# Designing a nanobody against a NIPSNAP domain-containing protein

The starting design is a 121-residue nanobody that sits against helices, strands and a loop of its target, a NIPSNAP domain-containing protein. All structures and binding effects described here are computed predictions, not measurements.

Target sequence: MIYDMRIYDLQPGSVPQYMKAVEEVAIKIRDDYGVKLAGWYYTDIGPLNRIVHIWAYEDYTHFEKAREQVRSDPRWNNEYMPRVRGLAVKQQDMIMKGADFFPGPQ

Starting nanobody: EVQLVESGGGVVQPGGSLRLSCAASGFTFSSYWMSWVRQAPGKGPEWVSWISSKGGSTFYADSVKGRFTISRDNSKNTLYLQMNSLRPEDTALYYCARDDDGEGPLPPDYSSQGTLVTVSS

The predicted pose of the binder on its target:
């Protein structure tokens, strides 16, 4: 199991809009390709308008295939992207492994 | 150093065609998904098209679907956009960008000059 952690700084005040789009559209699309939500957080104190979201993949083969499938999905491009495109102003990514005591999403 | 250099823009009549090119250097081009993005005067950036790293998958914004064709030649480190049946609303500065899942910042985090397309009678 590997984890894609993404840190986005969003346009001021856009976290609720972004979060709603994720809940209504993105989670299901990713889940359909076996990509599981492992965490989704936004700042309460500190640098505001920041989200940290983590998605779990089986391995690097699944990571390559599923990302192409998600990016090519008509729902992603026609339903999700119009709601979120342009809201992120900065992005950081890292691929991580879970500690042995972390069971991952079941 | 990552560089993307766009070319092929110009002035064209409605219904005309143009082919844009994007020459890439400073990174392994064949490992990256690529996009075309455009920005009309006084407006925010608009995503136009996307192509997978090997060219097997493509996607288009509804406003250009059926008229524009994205392609790439990984042996030449070059991305292309064939634009047919051009309309006045296609007038914009066009630039290429490395892509991921489309959620990232627009415009991209590196400088490019883009290539100007003007569609007018």
């Amino acid at each position: 199991m590997i984890y894609d952690m993404r840190i986005y700084d969003l346009q001021p005040g856009s976290v609720p809009q972004y979060m709603k789009a994720v809940e209504e559209v993105a989670i299901k699309i990713r889940d359909d390709y076996g990509v599981k939500l492992a965490g989704w957080y936004y700042t309460d104190i500190g640098p505001l308008n920041r989200i940290v979201h983590i998605w779990a993949y089986e391995d690097y083969t699944h990571f390559e295939k599923a990302r192409e499938q998600v990016r090519s999905d008509p729902r992603w491009n026609n339903e999700y992207m119009p709601r979120v495109r342009g809201l992120a102003v900065k992005q950081q990514d890292m691929i991580m492994k879970g500690a042995d005591f972390f069971p991952g999403p079941q | 150093e990552v560089q993307l250099v766009e070319s092929g823009g110009g002035v064209v009549q409605p219904g005309g065609s143009l082919r844009l090119s994007c020459a890439a250097s400073g990174f392994t081009f064949s490992s990256y998904w690529m996009s075309w993005v455009r920005q009309a005067p006084g407006k925010g950036p608009e995503w136009v098209s996307w192509i997978s790293s090997k060219g097997g998958s493509t996607f288009y914004a509804d406003s250009v679907k059926g008229r524009f064709t994205i392609s790439r030649d990984n042996s030449k480190n070059t991305l292309y956009l064939q634009m047919n049946s051009l309309r006045p609303e296609d007038t914009a500065l066009y630039y290429c960008a490395r892509d991921d899942d489309g959620e990232g910042p627009l415009p991209p985090d590196y400088s490019s000059q883009g290539t100007l397309v003007t569609v007018s009678s």

Residues are numbered sequentially along each chain, not by an antibody scheme. The binder's acidic D99, D100, D101 and E103 face the target's R6, R30, R67 and R71, and binder P105 lies along target A88 to Q91. The binder's aromatic W33, W47, W50 and F59 rest on a surface that includes target R71, N77 and R85.

Each round makes one edit to the template, meaning the best design so far. Edited positions always belong to the binder.

1. Binder D101 forms salt bridges with target R6 and R30, and meets target W76 through packing and a backbone hydrogen bond. True or false: D101->I strengthens predicted binding? False; it gets weaker, and the template stays. The variant cannot be placed reliably on the target. Isoleucine probably suffers because it offers the arginines no countercharge.

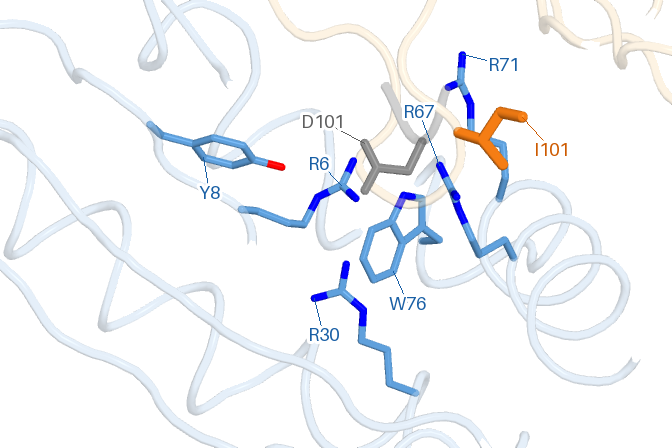
D101->I is shown with the old side chain in gray, the new one in orange, and target R6, Y8, R30, R67, R71 and W76 in blue. The close-ups each come from a single predicted structure, whose polar contacts are dashed; the text goes by what most predictions agree on, which may be fewer bonds.

2. D101->M replaces the same aspartate beside target R6, R30 and W76. True or false: this variant is predicted to bind less tightly than the template? True, and the edit is dropped. Its placement is also uncertain. Since a flexible hydrophobic side chain loses out as a branched one does, the missing charge is a likelier cause than shape.

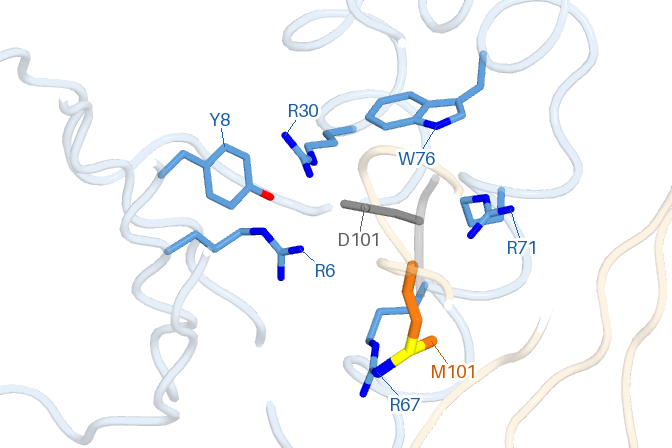
D101->M is shown with target R6, Y8, R30, R67, R71 and W76.

3. Binder D99 makes a salt bridge with target R71. Does D99->F reduce the binder's modelled hold? Yes, the hold is reduced, so D99 stays. No dependable bound arrangement emerges. An aromatic ring can stack against arginine, but here that seems a poor substitute for pairing opposite charges.

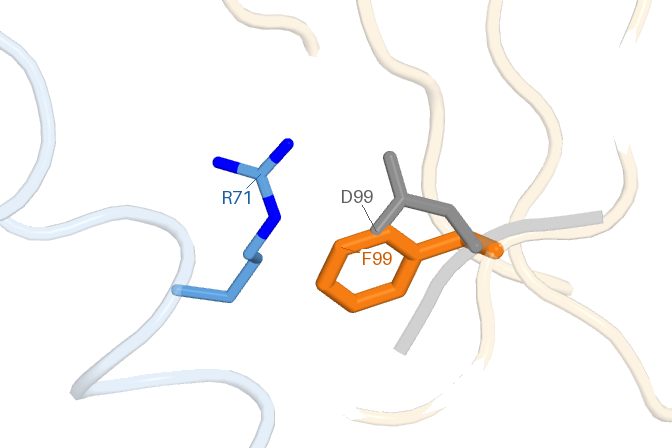
The D99->F variant is laid onto the template's pose, with target R71 drawn.

4. Binder G104 only grazes target A88 and Q91. What happens to predicted binding with G104->N? It improves, and this variant becomes the template. The asparagine rests against target Y8 and A88 and hydrogen-bonds to Y18, plausibly using space that glycine leaves empty. Elsewhere, binder W33 trades target E68 for S72, binder W47 reaches target G86, and binder P105 loses target A88 and V89, so the gain may partly reflect a wider resettling.

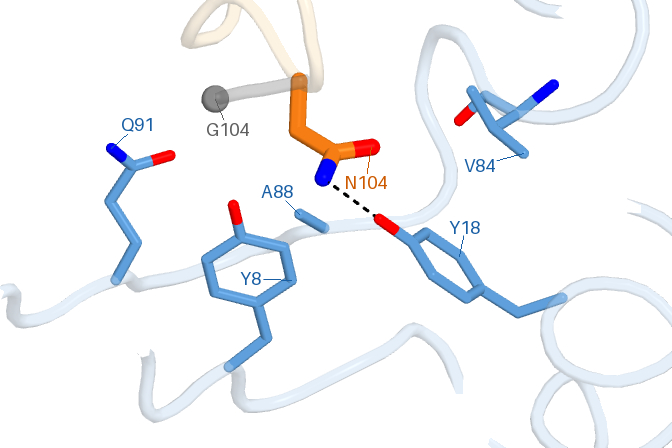
G104->N is shown with target Y8, Y18, V84, A88 and Q91.

5. Binder F59 leans on target N77. True or false: F59->R strengthens computed binding? False; it gets much weaker, and F59 is kept. The variant has no trustworthy pose from which to read contacts. Exchanging a nonpolar ring for a positive charge may cost packing, and may also be unwelcome near an arginine-rich surface.

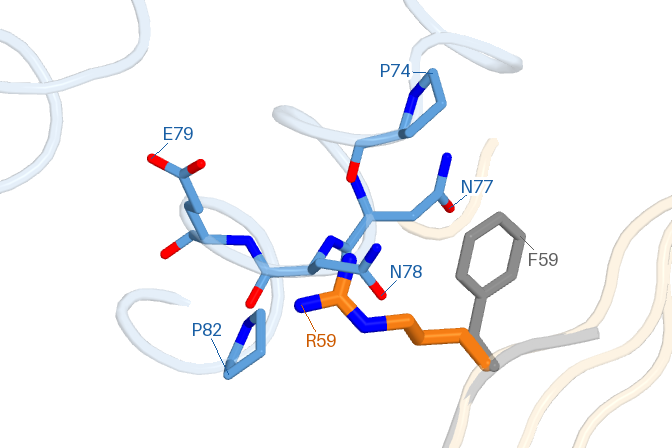
The F59->R variant is laid onto the template's pose, with target P74, N77, N78, E79 and P82 drawn.

6. Binder W33 lies against target R71 and S72. True or false: the W33->T variant is expected to bind less tightly than the template? True, by a wide margin, so it is set aside. Where it would sit is unclear. Threonine is probably too small to cover the stretch of helix that tryptophan's broad ring spans.

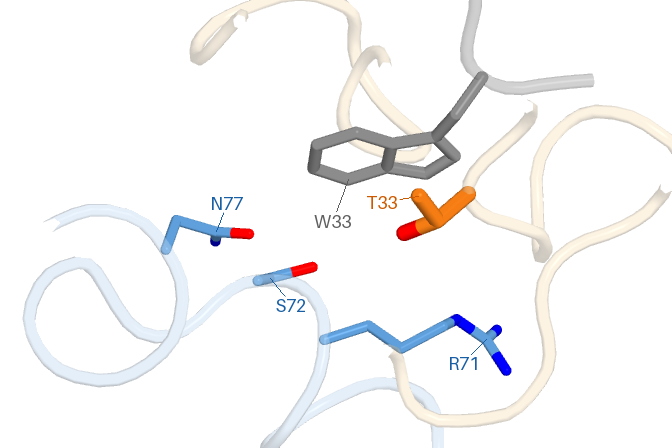
W33->T is shown with target R71, S72 and N77.

7. In the current template, binder W50 hydrogen-bonds to target N77 and packs against R85. Does W50->T loosen the predicted hold? Yes, and the template is unchanged. The complex cannot be modelled with confidence, but a short threonine would presumably struggle to reach both of those partners.

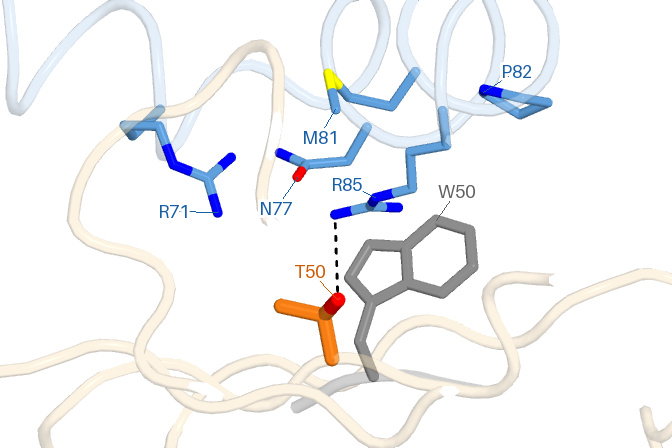
W50->T is shown with target R71, N77, M81, P82 and R85.

8. Binder D100 pairs with target R6 and R67 in the starting design, but now only brushes target R71. What happens if we go with D100->Y? Predicted binding gets weaker, and D100 remains. The variant finds no reliable position, and the aspartate's slight contact does not explain the loss. Its charge or its effect on loop shape may matter.

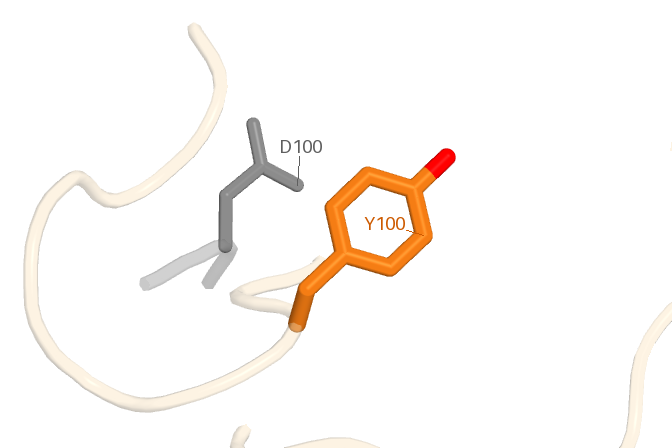
The D100->Y variant is laid onto the template's pose, with no target residue close enough to draw.

9. W50->F puts a smaller aromatic ring where binder W50 meets target N77 and R85. True or false: this strengthens modelled binding? False; it weakens, and tryptophan stays. The bound geometry is uncertain. Phenylalanine lacks both the reach of tryptophan and its hydrogen-bonding ring NH, which suggests that being aromatic is not enough here.

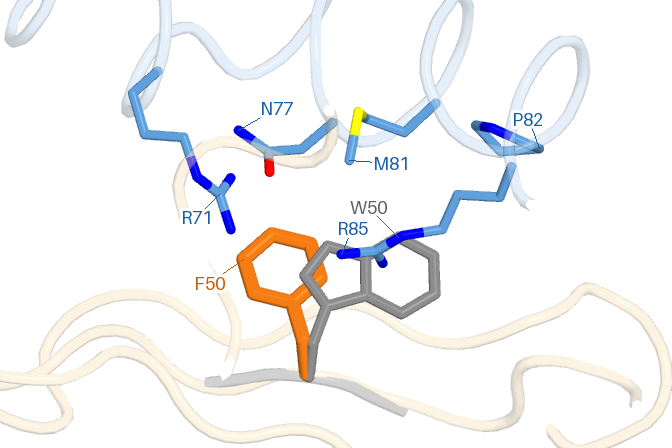
The W50->F variant is laid onto the template's pose, with target R71, N77, M81, P82 and R85 drawn.

10. F59->Q replaces the binder ring that touches target N77 with a neutral amide. True or false: the variant is predicted to bind less tightly than the template? True, far less tightly, and it is dropped. No convincing placement appears. Glutamine and arginine both fare badly, so lost nonpolar packing is a better shared explanation than charge.

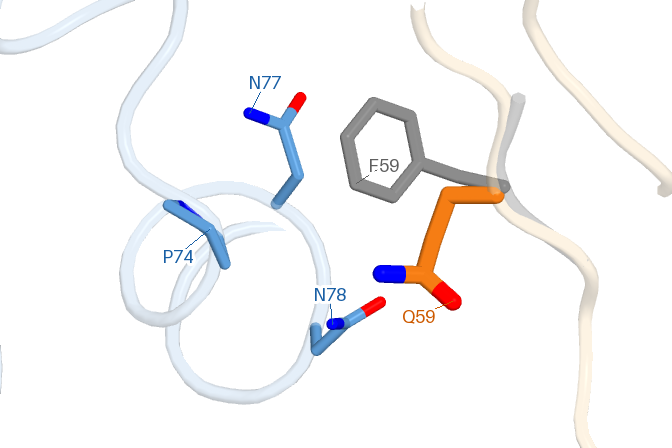
The F59->Q variant is laid onto the template's pose, with target P74, N77 and N78 drawn.

11. Binder G102 makes only glancing contact with target R71, W76 and M81. Does G102->D reduce the computed hold? No, the hold becomes much firmer, and the edit joins N104 in the template. D102 forms salt bridges with target R6, R30 and R67, packs against R71 and makes a backbone hydrogen bond to W76. Binder D101 also gains a salt bridge to target R67, while binder P105 gains contact with target Y8 and a backbone hydrogen bond with G86. The arginine cluster apparently rewards another negative charge.

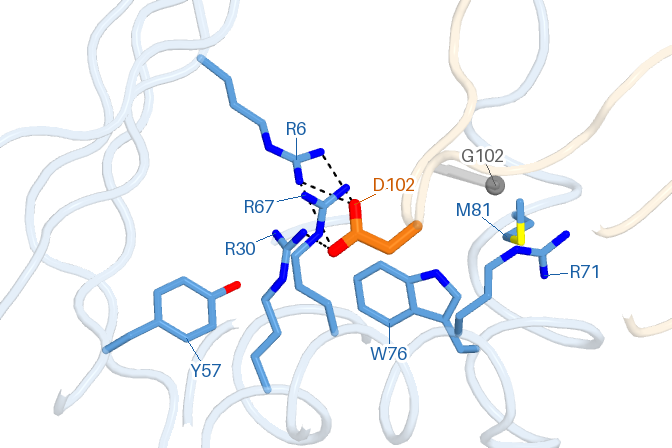
G102->D is shown with target R6, R30, Y57, R67, R71, W76 and M81.

12. Binder P105 now sits against target Y8 and A88, its backbone hydrogen-bonded to that of G86. What does P105->Y do to predicted binding? It weakens it, so the template stands. Tyrosine lies against target M81 and R85 instead. Binder D101 gains a hydrogen bond to target Q91, but binder L106 loses its packing there. The ring may be too bulky for the space proline occupies.

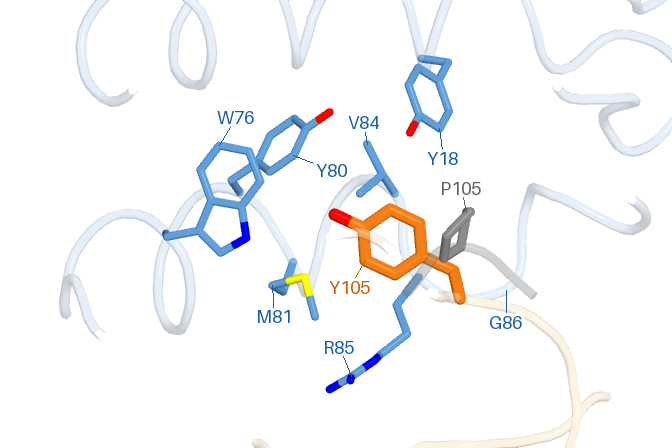
P105->Y is shown with target Y18, W76, Y80, M81, V84, R85 and G86.

13. In this template, binder D99 forms salt bridges with target R71 and R85. True or false: D99->Y strengthens expected binding? False; it becomes far weaker, and the aspartate is retained. The new contacts cannot be read with any assurance. As with phenylalanine in round 3, lost charge pairing is the likely cost, though added bulk could contribute in both cases.

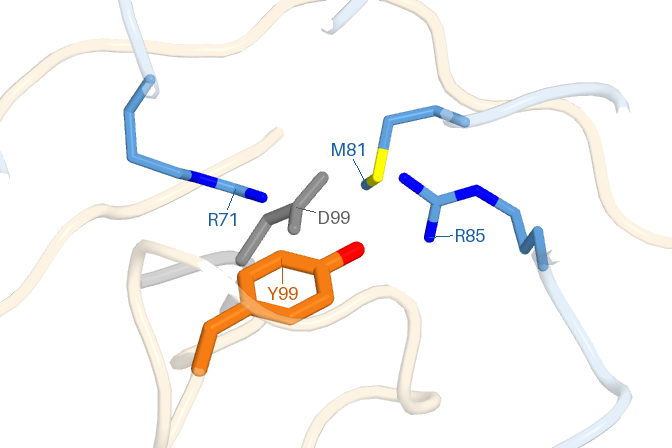
D99->Y is shown with target R71, M81 and R85.

14. With D102 in place, binder N104 only skims target M81 and R85. True or false: the N104->R variant is modelled to bind less tightly than the template? True, and the drop is large, so N104 stays. The variant's pose is unresolved, and such light contacts do not account for the loss. A long cation might be repelled by target R85 or disturb the binder's own acidic loop.

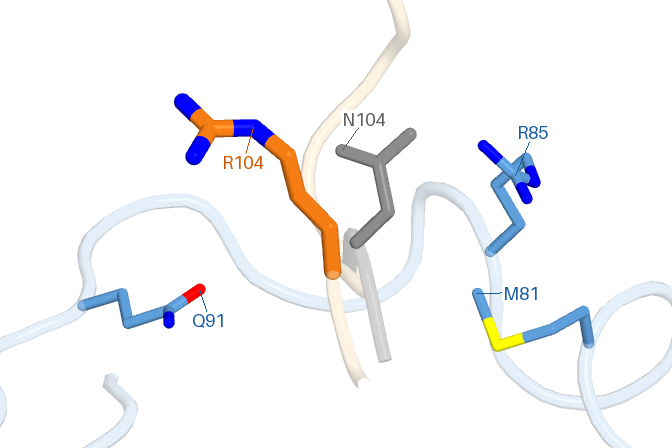
N104->R is shown with target M81, R85 and Q91.

15. Binder F59 still rests on target N77. Does F59->I reduce the predicted hold? No, the hold is about the same, and the template keeps F59. Isoleucine touches target S72 as well as N77. Binder W33 shifts from target S72 to R67 and E68, binder W47 shifts from target G86 to N77, and binder W50 loses its hydrogen bond to that asparagine. Alongside rounds 5 and 10, this suggests that position 59 needs nonpolar bulk but not necessarily a ring.

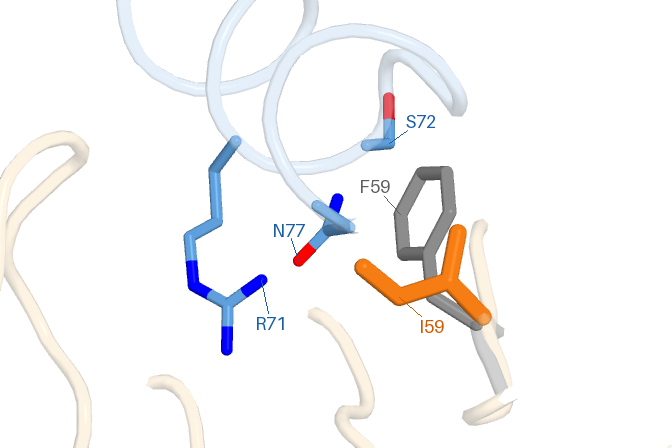
F59->I is shown with the old binder laid onto the new pose, beside target R71, S72 and N77.

16. Binder W50 hydrogen-bonds to target N77 in the template. What happens if we go with W50->Q? Computed binding gets much weaker, and the edit is discarded. Glutamine keeps the hydrogen bond, yet other contacts move. Binder W33 swaps target S72 for E68, binder W47 loses target G86, and binder D99 loses its salt bridge to target R85, although binder D101 gains a hydrogen bond to target Q91. With threonine and phenylalanine also falling short, tryptophan's full size seems to help seat the binder.

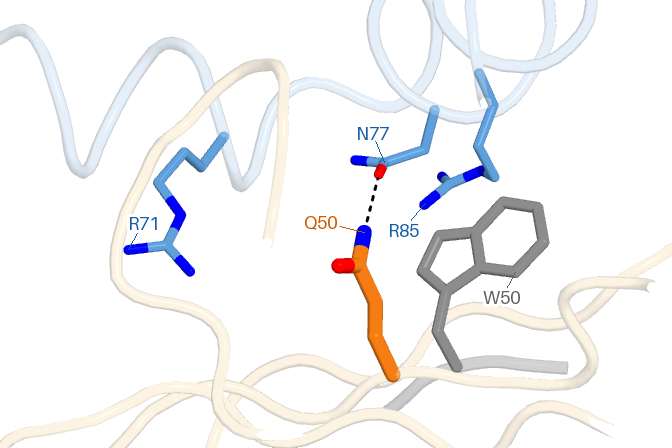
W50->Q is shown with target R71, N77 and R85.

17. Binder P105 contacts target Y8, A88 and the backbone of G86. True or false: P105->L strengthens predicted binding? True, it improves, and the edit enters the template. Leucine nestles among target Y8, Y18, V84, A88 and Q91. Its backbone hydrogen-bonds with those of target G86, L87 and A88, and binder E103, L105 and L106 each make a backbone hydrogen bond to target Q91. Binder W50 gains packing on target N77, while binder D102 loses its salt bridge to target R67. Leucine probably fits this space better than proline or tyrosine, and it has the backbone NH that proline lacks.

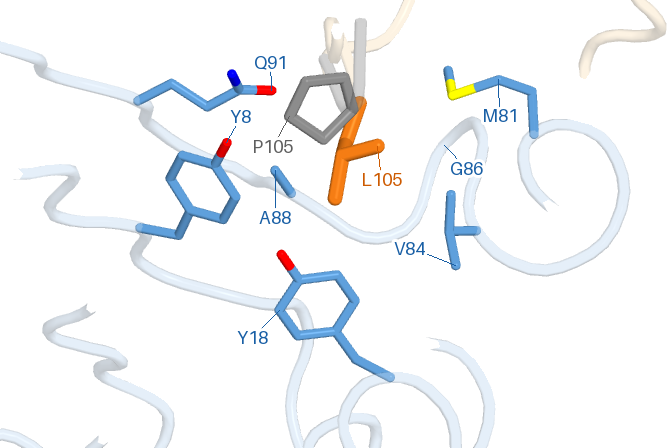
P105->L is shown with target Y8, Y18, M81, V84, G86, A88 and Q91.

The best design in the series carries G102->D, G104->N and P105->L. It is predicted to bind far better than the starting design, and its interface is modelled with confidence.

Final nanobody: EVQLVESGGGVVQPGGSLRLSCAASGFTFSSYWMSWVRQAPGKGPEWVSWISSKGGSTFYADSVKGRFTISRDNSKNTLYLQMNSLRPEDTALYYCARDDDDENLLPPDYSSQGTLVTVSS

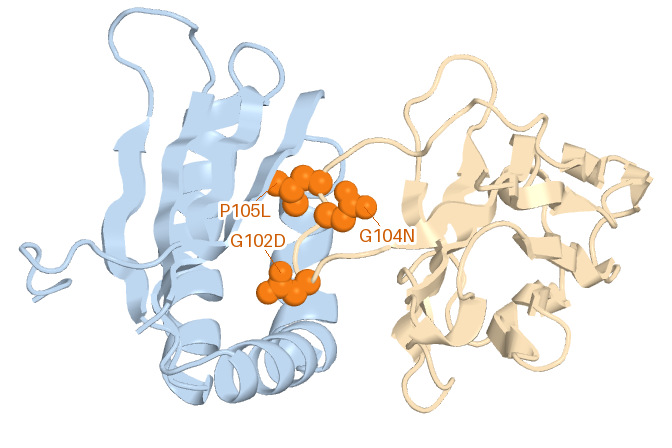
The whole final complex shows the target in pale blue and the binder in pale orange, with side chains that differ from the start as orange spheres.

Against this target, the predictions favor an acidic loop facing the arginines. Binder D99 pairs with target R71, binder D101 with target R6 and R67, and binder D102 with target R6 and R30. Binder E103 reaches target R30, Y8, Y18 and Y80, though no round tests it. Further along the loop, they favor asparagine over glycine or arginine at 104, and leucine at 105, where packing near target Y8, Y18 and V84 combines with backbone pairing along G86 to A88.

Outside that loop, the predictions favor broad nonpolar surfaces: tryptophan at binder positions 33 and 50, and phenylalanine or isoleucine at 59, together covering target R71, S72, N77 and R85. Binder W47 and L106 also pack at the interface but are untested. The edits to avoid, by predicted binding, are hydrophobic or aromatic replacements for the aspartates at 99 to 101, smaller side chains at 33 or 50, polar or positive ones at 59, arginine at 104 and tyrosine at 105.